Scientist: The target is a hemerythrin-like domain-containing protein from Myxococcia, possibly just one domain of it.
Target sequence: MKRDPNLQDLSRDHHHALVLARRAEKTAETGSDEEITSMWESIARTFDSDLGPHFEVEEQQLLPPLEAAGEHELVGRTRSDHERLRALRAQAGDERGRLGRFGELLREHVRFEESELFPTAEKVLDPSELVAVAKASAATPTAVQRADGRAKKGSAE
Starting binder, a 92-residue minibinder: MSEEERERREREIREAKRRFERLYNEASRYIRRIRNEEKAREARSRQKNLKKQFEEYSESIDLGDPPPLIDMFFDDALQKAEELVELAREFQ

This is the structural model for those sequences.
Amino acid sequence: MKRDPNLQDLSRDHHHALVLARRAEKTAETGSDEEITSMWESIARTFDSDLGPHFEVEEQQLLPPLEAAGEHELVGRTRSDHERLRALRAQAGDERGRLGRFGELLREHVRFEESELFPTAEKVLDPSELVAVAKASAATPTAVQRADGRAKKGSAE
Amino acid sequence: MSEEERERREREIREAKRRFERLYNEASRYIRRIRNEEKAREARSRQKNLKKQFEEYSESIDLGDPPPLIDMFFDDALQKAEELVELAREFQ
């Protein structure tokens, strides 16, 4: 099944989130203390440039209409995962353990969104509600989307 | 997931990687012949970024990832590789 075009930018963010998650898991398992600290610095930058804006689009444009449609469990899990990821990034101490938990949670969260949240949104949301998500994604492209060397044409600045 | 479905998905991924590699190599052939230095630098930069992005995800694919997400990655990568070939041809 093909992802709705209005959600494709969010799914593209998920490719990079999975790369980050897997690096975090591997580094937590086998990395030196120096590598773990460096990985947390990379996560902080990627959170600011990609994950944070991605979560905000979902929280502002995708979750409210899903809540209005009665999808309370899906919305609740999404918000909970976002807050747990924010907390793991912001907390101090146990750098190795937190890194492993961050990687695992991010990977499972992406899988949840792709397997449950997005398909439900495609089924129950009005087309105009999905278009609003796409507009929000286009208005604030993640740094990774920009790194491929092209912004979208003038209609999607 | 059945063993047959897993094997089919693995074959599909290998085929997509081979298609990307063929387009990438075709782009390289055109890029090496670009005479305008500014255009050559642009094309090489796009090629380098494309390969980096492709390798980062494709080397870490987990078959537990949802199939639509994996499929979209390769569709995007192949489209970008085709666009790079066309750009390099225009820069001749």
The structures are models, and every verdict on binding is computed from them, not measured. Take p.Ile61Ala first, in the binder's loop after helix 2. How does that mutant stack up against the starting design, our first running best?

Colleague: Behind it, by prediction. The binder's Ile61 only grazes the target's Arg22, and Ala61 has no steady contact at all. The whole pose also shifts. Binder residues Leu63, Gly64 and Asp65 pick up contacts with the target's Arg22, Arg111 and Leu18, but Glu56 loses both Val19 and its salt bridge with Arg23, and Tyr57 loses Leu18. My inference is that the loop needs isoleucine's bulk to hold its place. The running best stays as it is.

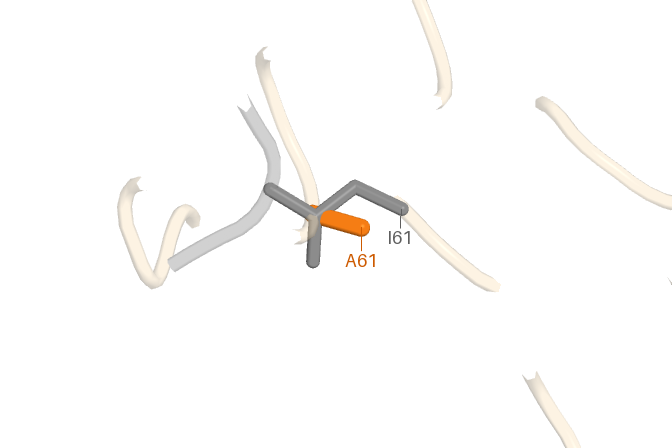
Close-up of p.Ile61Ala, with the old side chain in gray, the new one in orange and the target in blue; no target residue is close enough to be drawn. These views use one predicted model apiece and draw its polar contacts as dashes; the description keeps to bonds found in a majority of the models.

Scientist: Next is p.Asp76Tyr, on the binder's helix 3. Would it leave the binder binding the target any differently from the running best?

Colleague: Yes, more weakly, according to the model. Asp76 forms a salt bridge with the target's Arg12. Tyr76 still lies against Arg12, but it has no negative charge to offer. Elsewhere, the binder's Tyr57 loses Leu18 and its Leu69 loses His14. Losing the charge pair probably costs more than the aromatic ring returns. The edit is dropped.

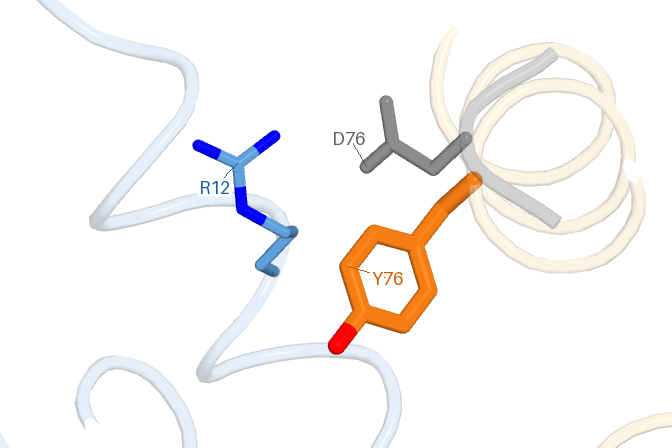
Close-up of p.Asp76Tyr, with the target's Arg12.

Scientist: One turn back along helix 3, p.Met72Thr. Relative to the running best, is this mutant a tighter or a looser binder?

Colleague: Looser, and by a large predicted margin. The binder's Met72 reaches across the target's Gln8, Ser11 and Arg12, while Thr72 touches only Gln8. Tyr57 also loses its contact with Leu18. Threonine is shorter and more polar, so it likely leaves much of that surface uncovered. Methionine stays.

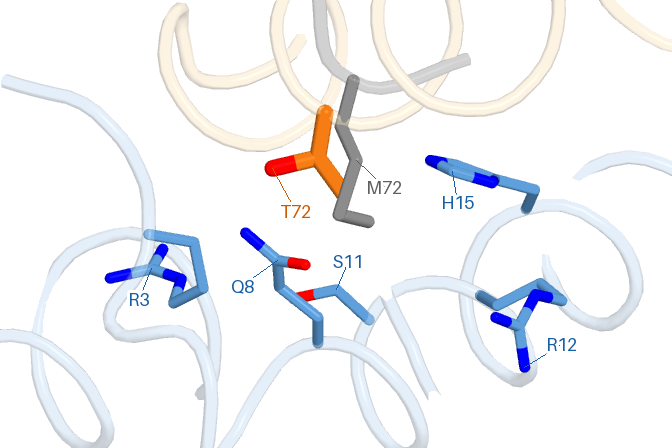
Close-up of p.Met72Thr, with the target's Arg3, Gln8, Ser11, Arg12 and His15.

Scientist: Now p.Tyr57Thr, on helix 2 of the binder. Does it help or hurt?

Colleague: It hurts, again with a large predicted drop. Tyr57 packs against the target's His15, Leu18 and Val19; Thr57 keeps only His15. The binder's Glu56 loses Val19, Leu69 loses its backbone hydrogen bond to His15, and Asp76 ends up near the target's Asp148, where like charges repel. The plainest explanation is size: threonine is too small to cover what the tyrosine ring covers. The running best is unchanged.

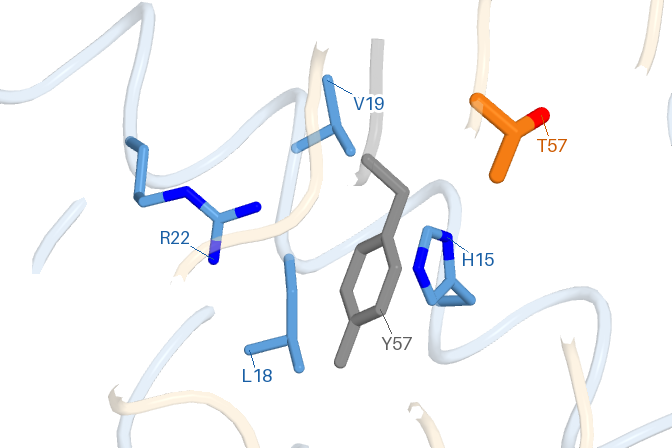
Close-up of p.Tyr57Thr, with the target's His15, Leu18, Val19 and Arg22.

Scientist: What about p.Asp62Glu, in the loop between helices 2 and 3? The charge is the same and the side chain is one carbon longer. How does it stack up against the running best?

Colleague: Far behind it, by prediction. Asp62 makes a salt bridge with the target's Arg111. Glu62 can't be placed with any certainty in the model, so that salt bridge can't be counted on. Since the charge hasn't changed, the extra length is the likely problem. Aspartate remains at 62.

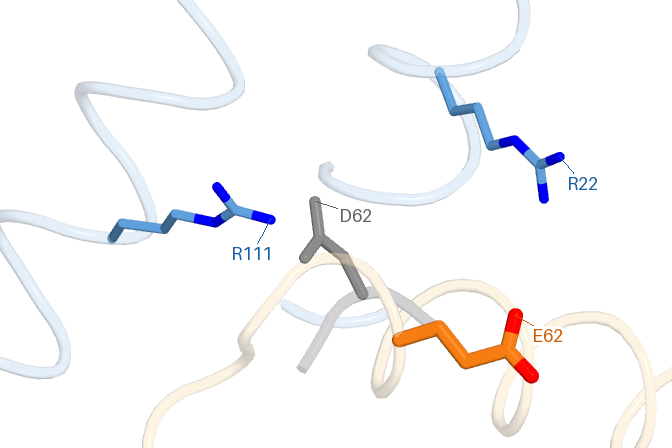
Close-up of p.Asp62Glu, with the target's Arg22 and Arg111.

Scientist: On to p.Asn49Tyr, earlier on helix 2. Would it leave the binder binding the target any differently from the running best?

Colleague: No, essentially no differently, as modelled. Asn49 has no steady contact with the target. Tyr49 finds the target's Ala147, but the binder's Tyr57 loses Leu18 in the same model. A small gain and a small loss may simply offset each other. With no predicted advantage, the edit isn't kept.

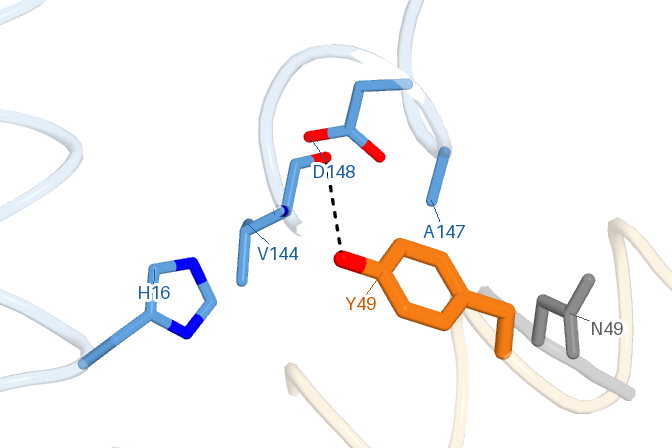
Close-up of p.Asn49Tyr, with the target's His16, Val144, Ala147 and Asp148.

Scientist: Then p.Pro68Tyr, at the start of helix 3. Is that mutant a tighter or a looser binder than the running best?

Colleague: Looser, the prediction says, even though it makes more contacts. Pro68 hardly meets the target, just brushing Met1. Tyr68 packs against the target's Arg3 and Glu114, and its side chain hydrogen-bonds to Arg3 and to the backbone of Glu114 and Ser115. The one recorded loss is the contact between the binder's Leu69 and His14. That seems a thin explanation; proline may matter for the shape of the chain here, but the contacts don't show it. Proline stays.

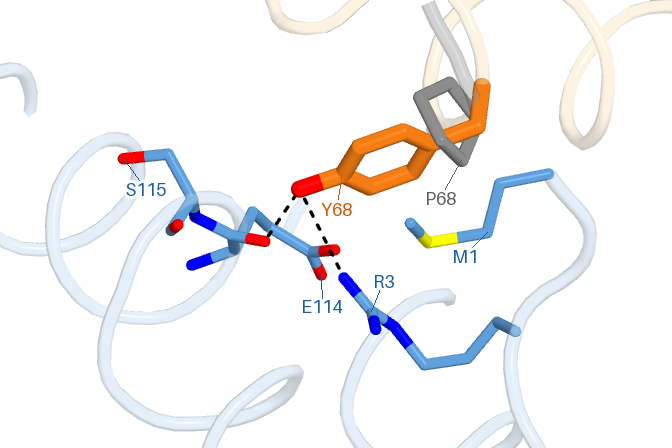
Close-up of p.Pro68Tyr, with the target's Met1, Arg3, Glu114 and Ser115.

Scientist: And p.Gln53Tyr, on helix 2, one turn before Tyr57. Does it help or hurt?

Colleague: It hurts, by prediction. Gln53 lightly touches the target's Ala147 and Asp148. Tyr53 trades those for an equally light touch on His15, so the larger ring gains no real foothold. The binder's Pro68 does settle against Met1, but that doesn't rescue the mutant. The contacts leave the size of the loss largely unexplained. The running best carries on unaltered.

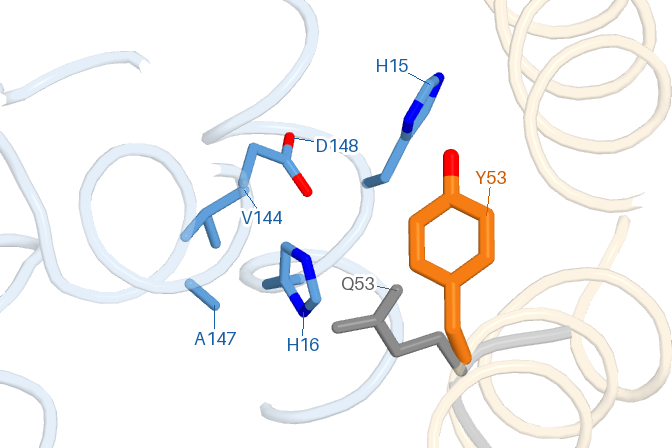
Close-up of p.Gln53Tyr, with the target's His15, His16, Val144, Ala147 and Asp148.

Scientist: Near the end of helix 2 there's p.Ser60Asp. It puts a negative charge close to the target's Arg22. How does it stack up against the running best?

Colleague: Far behind it, in the computed ranking. The binder's backbone at 60 hydrogen-bonds to Arg22 before and after the edit, so the listed contact survives and can't explain the drop. The new charge gains no salt bridge. A charged group that must give up water without finding a partner is a plausible cost, though that's only an inference. Serine is retained.

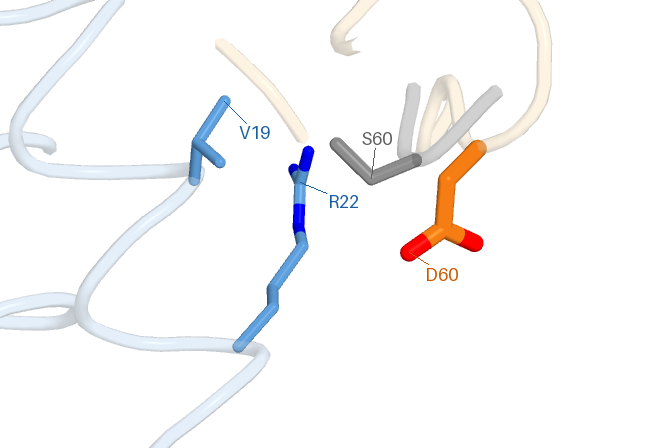
Close-up of p.Ser60Asp, with the target's Val19 and Arg22.

Scientist: Next, p.Glu56Asp, on helix 2: an acid for a shorter acid. Would it leave the binder binding the target any differently from the running best?

Colleague: Yes, more strongly, by prediction. Asp56 keeps both of Glu56's contacts, packing on the target's Val19 and forming a salt bridge with Arg23. Around it, the binder's Ser60 now packs against Val19 and Arg22. On the debit side, Tyr57 loses Leu18, and Lys52 sits near Arg23, positive beside positive. Perhaps the shorter acid lets the helix sit closer, bringing Ser60 into contact. This mutant becomes the running best, so Asp56 is carried forward.

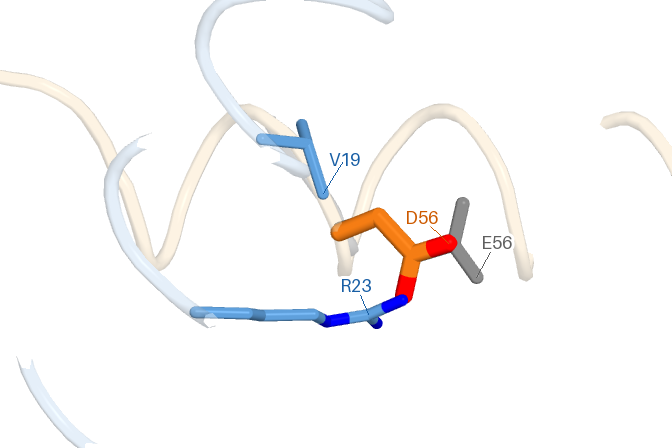
Close-up of p.Glu56Asp, with the target's Val19 and Arg23.

Scientist: With Asp56 in place, back to position 72 on helix 3 for p.Met72Leu. Tighter or looser than the running best?

Colleague: Tighter, the model predicts. In the current running best, Met72 packs on the target's Gln8, Ser11, Arg12 and His15, and Leu72 packs on the same four. Nearby, the binder's Pro66 gains Ser115 and Pro68 gains Arg3. Leucine is as greasy as methionine but less floppy, so it may lose less freedom on binding. That also fits the threonine result, where most of the greasy surface was gone. Leu72 joins Asp56 in the new running best.

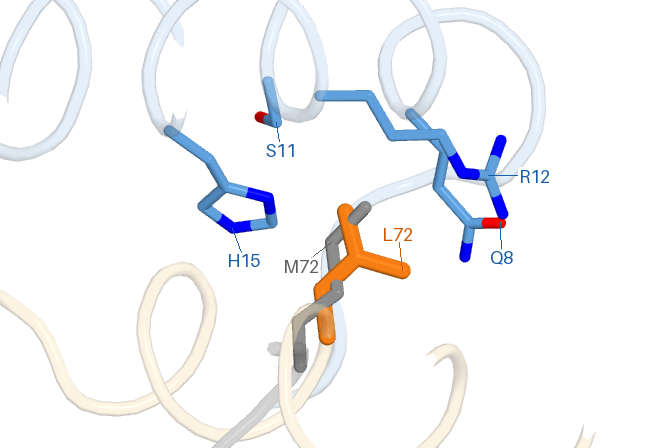
Close-up of p.Met72Leu, with the target's Gln8, Ser11, Arg12 and His15.

Scientist: Farther along helix 3, p.Lys80Phe. Does it help or hurt?

Colleague: It hurts, by prediction. Lys80 has no steady contact in the running best, though in the starting model it forms a salt bridge with the target's Asp148. Phe80 packs on Arg150 instead. The likely cost is the positive charge, which could have paired with Asp148 and which phenylalanine can't supply. Lysine stays.

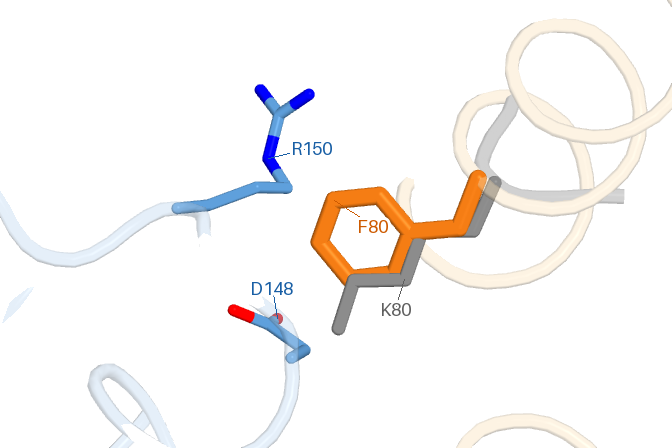
Close-up of p.Lys80Phe, with the target's Asp148 and Arg150.

Scientist: Back to position 60 on helix 2, this time with p.Ser60Val. How does it stack up against the running best?

Colleague: Ahead of it, by prediction. Ser60 packs only on the target's Val19 in the running best, whereas Val60 packs on Leu18, Val19 and Arg22. The binder's Tyr57 gives up Val19 and its Leu69 gives up Ser11, but the trade still comes out favorable. A greasy side chain probably suits Leu18 and Val19 better than a small polar one, and better than the charged aspartate. Val60 is carried forward with Asp56 and Leu72.

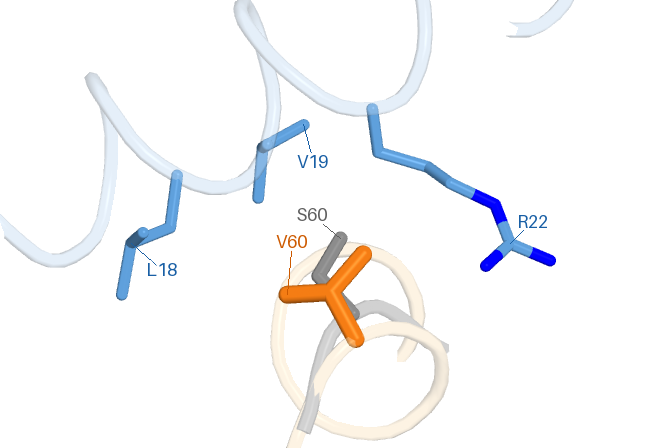
Close-up of p.Ser60Val, with the target's Leu18, Val19 and Arg22.

Scientist: Tyr57 now packs only on His15. Given that, would p.Tyr57Ala leave the binder binding the target any differently from the running best?

Colleague: Yes, much more weakly, by prediction. Ala57 merely skims His15 and Val19, and the binder's Leu72 loses its own contact with His15. As with threonine, the small side chain probably leaves a gap where the ring was. Tyrosine holds its place.

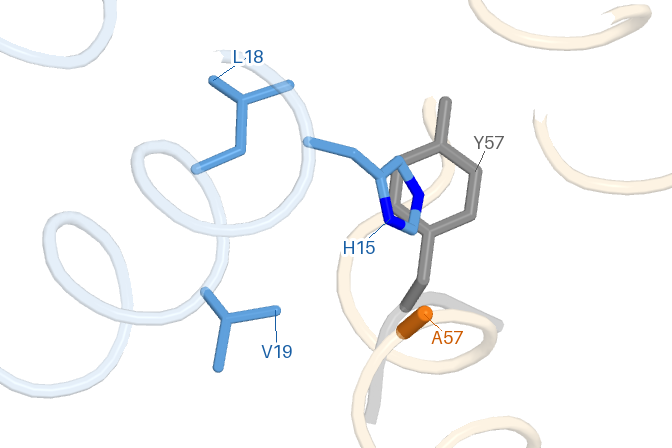
Close-up of p.Tyr57Ala, with the target's His15, Leu18 and Val19.

Scientist: And p.Leu69Gln, near the start of helix 3? Tighter or looser than the running best?

Colleague: Looser, with a large predicted loss. Leu69 packs on the target's His15 and Glu114, and its backbone hydrogen-bonds to His15. Gln69 packs on Arg3 instead, and the pose shifts. The binder's Asp62 loses Arg111, salt bridge included, and Pro66 loses Glu114. New contacts appear, with Tyr57 on Val19, Leu63 on Arg22 and Glu59 in a salt bridge with Lys26, but they don't make up for it. Polar glutamine is probably a poor substitute for a greasy anchor. The running best is kept.

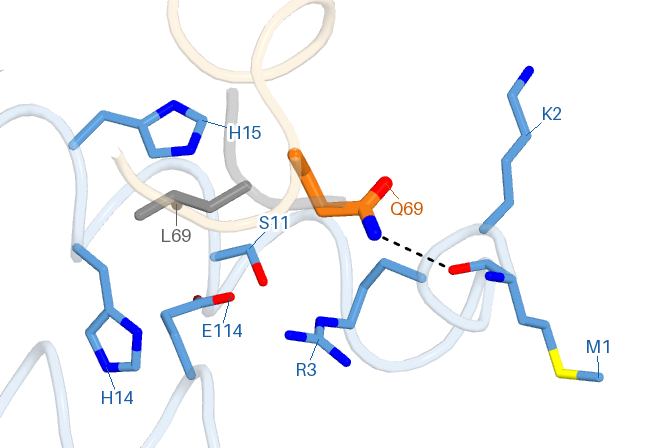
Close-up of p.Leu69Gln, with the target's Met1, Lys2, Arg3, Ser11, His14, His15 and Glu114.

Scientist: Then p.Ser45Arg, toward the start of helix 2. Does it help or hurt?

Colleague: Neither, as far as the prediction can tell. Ser45 has no steady contact with the target and nor does Arg45, which fits a level result. The running best doesn't change.

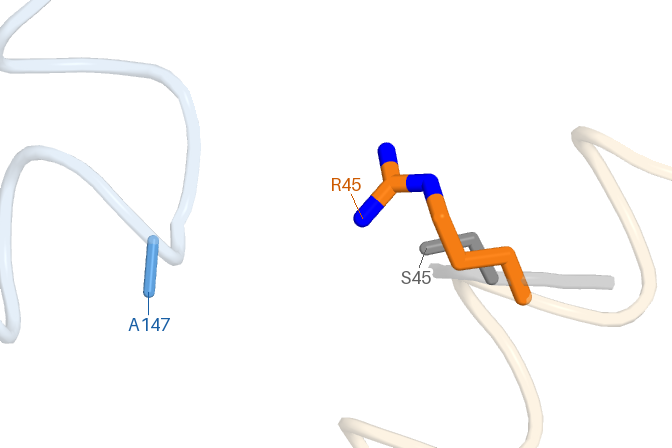
Close-up of p.Ser45Arg, with the target's Ala147.

Scientist: So which design finishes as the overall best?

Colleague: The starting design plus p.Glu56Asp, p.Met72Leu and p.Ser60Val. It is predicted to bind far more strongly than the start, and its modelled interface is confident.
Final binder: MSEEERERREREIREAKRRFERLYNEASRYIRRIRNEEKAREARSRQKNLKKQFEDYSEVIDLGDPPPLIDLFFDDALQKAEELVELAREFQ

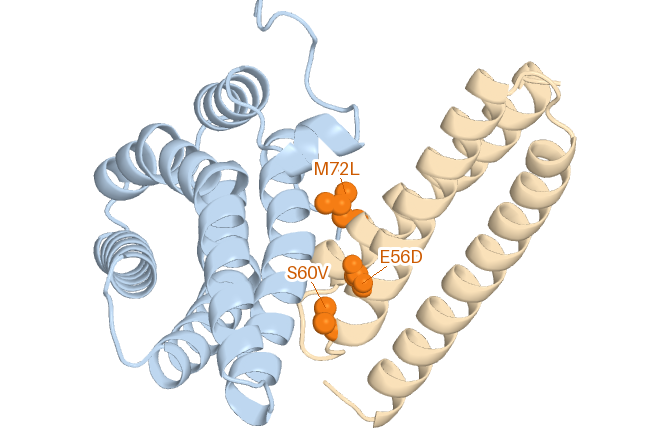
The whole final complex, with the target in pale blue, the binder in pale orange and the side chains that differ from the start as orange spheres.

Scientist: What does this target want from a binder, then?

Colleague: The predictions favor a greasy and aromatic core ringed by well-placed charges. In the core, position 57 wants tyrosine's bulk over His15, since threonine and alanine both fall far behind. Position 69 wants leucine rather than polar glutamine. Position 72 wants a greasy side chain across Gln8, Ser11, Arg12 and His15, with leucine ahead of methionine and threonine far behind. Position 60 favors valine against Leu18 and Val19, and aspartate there is best avoided.

Around that core, the target's arginines call for acids of the right length: Asp56 for Arg23, Asp62 for Arg111 and Asp76 for Arg12. Glutamate is predicted to be worse at both 56 and 62. Lys80 is worth keeping opposite Asp148. Phe73 on His15 and Asp65 on Arg111 look useful in the final model, but no edit tests them.

Scientist: And what should a designer avoid?

Colleague: Adding aromatic rings just to gain contacts. Tyrosine at 53, 68 or 76 and phenylalanine at 80 are all predicted to weaken binding, and tyrosine at 49 makes no real difference. Trimming Ile61 is also disfavored, even though it barely touches the target. Position 45 looks too remote to matter much, at least for arginine. Above all, a longer list of contacts isn't proof of a better binder: Tyr68 gains several and still ranks behind proline.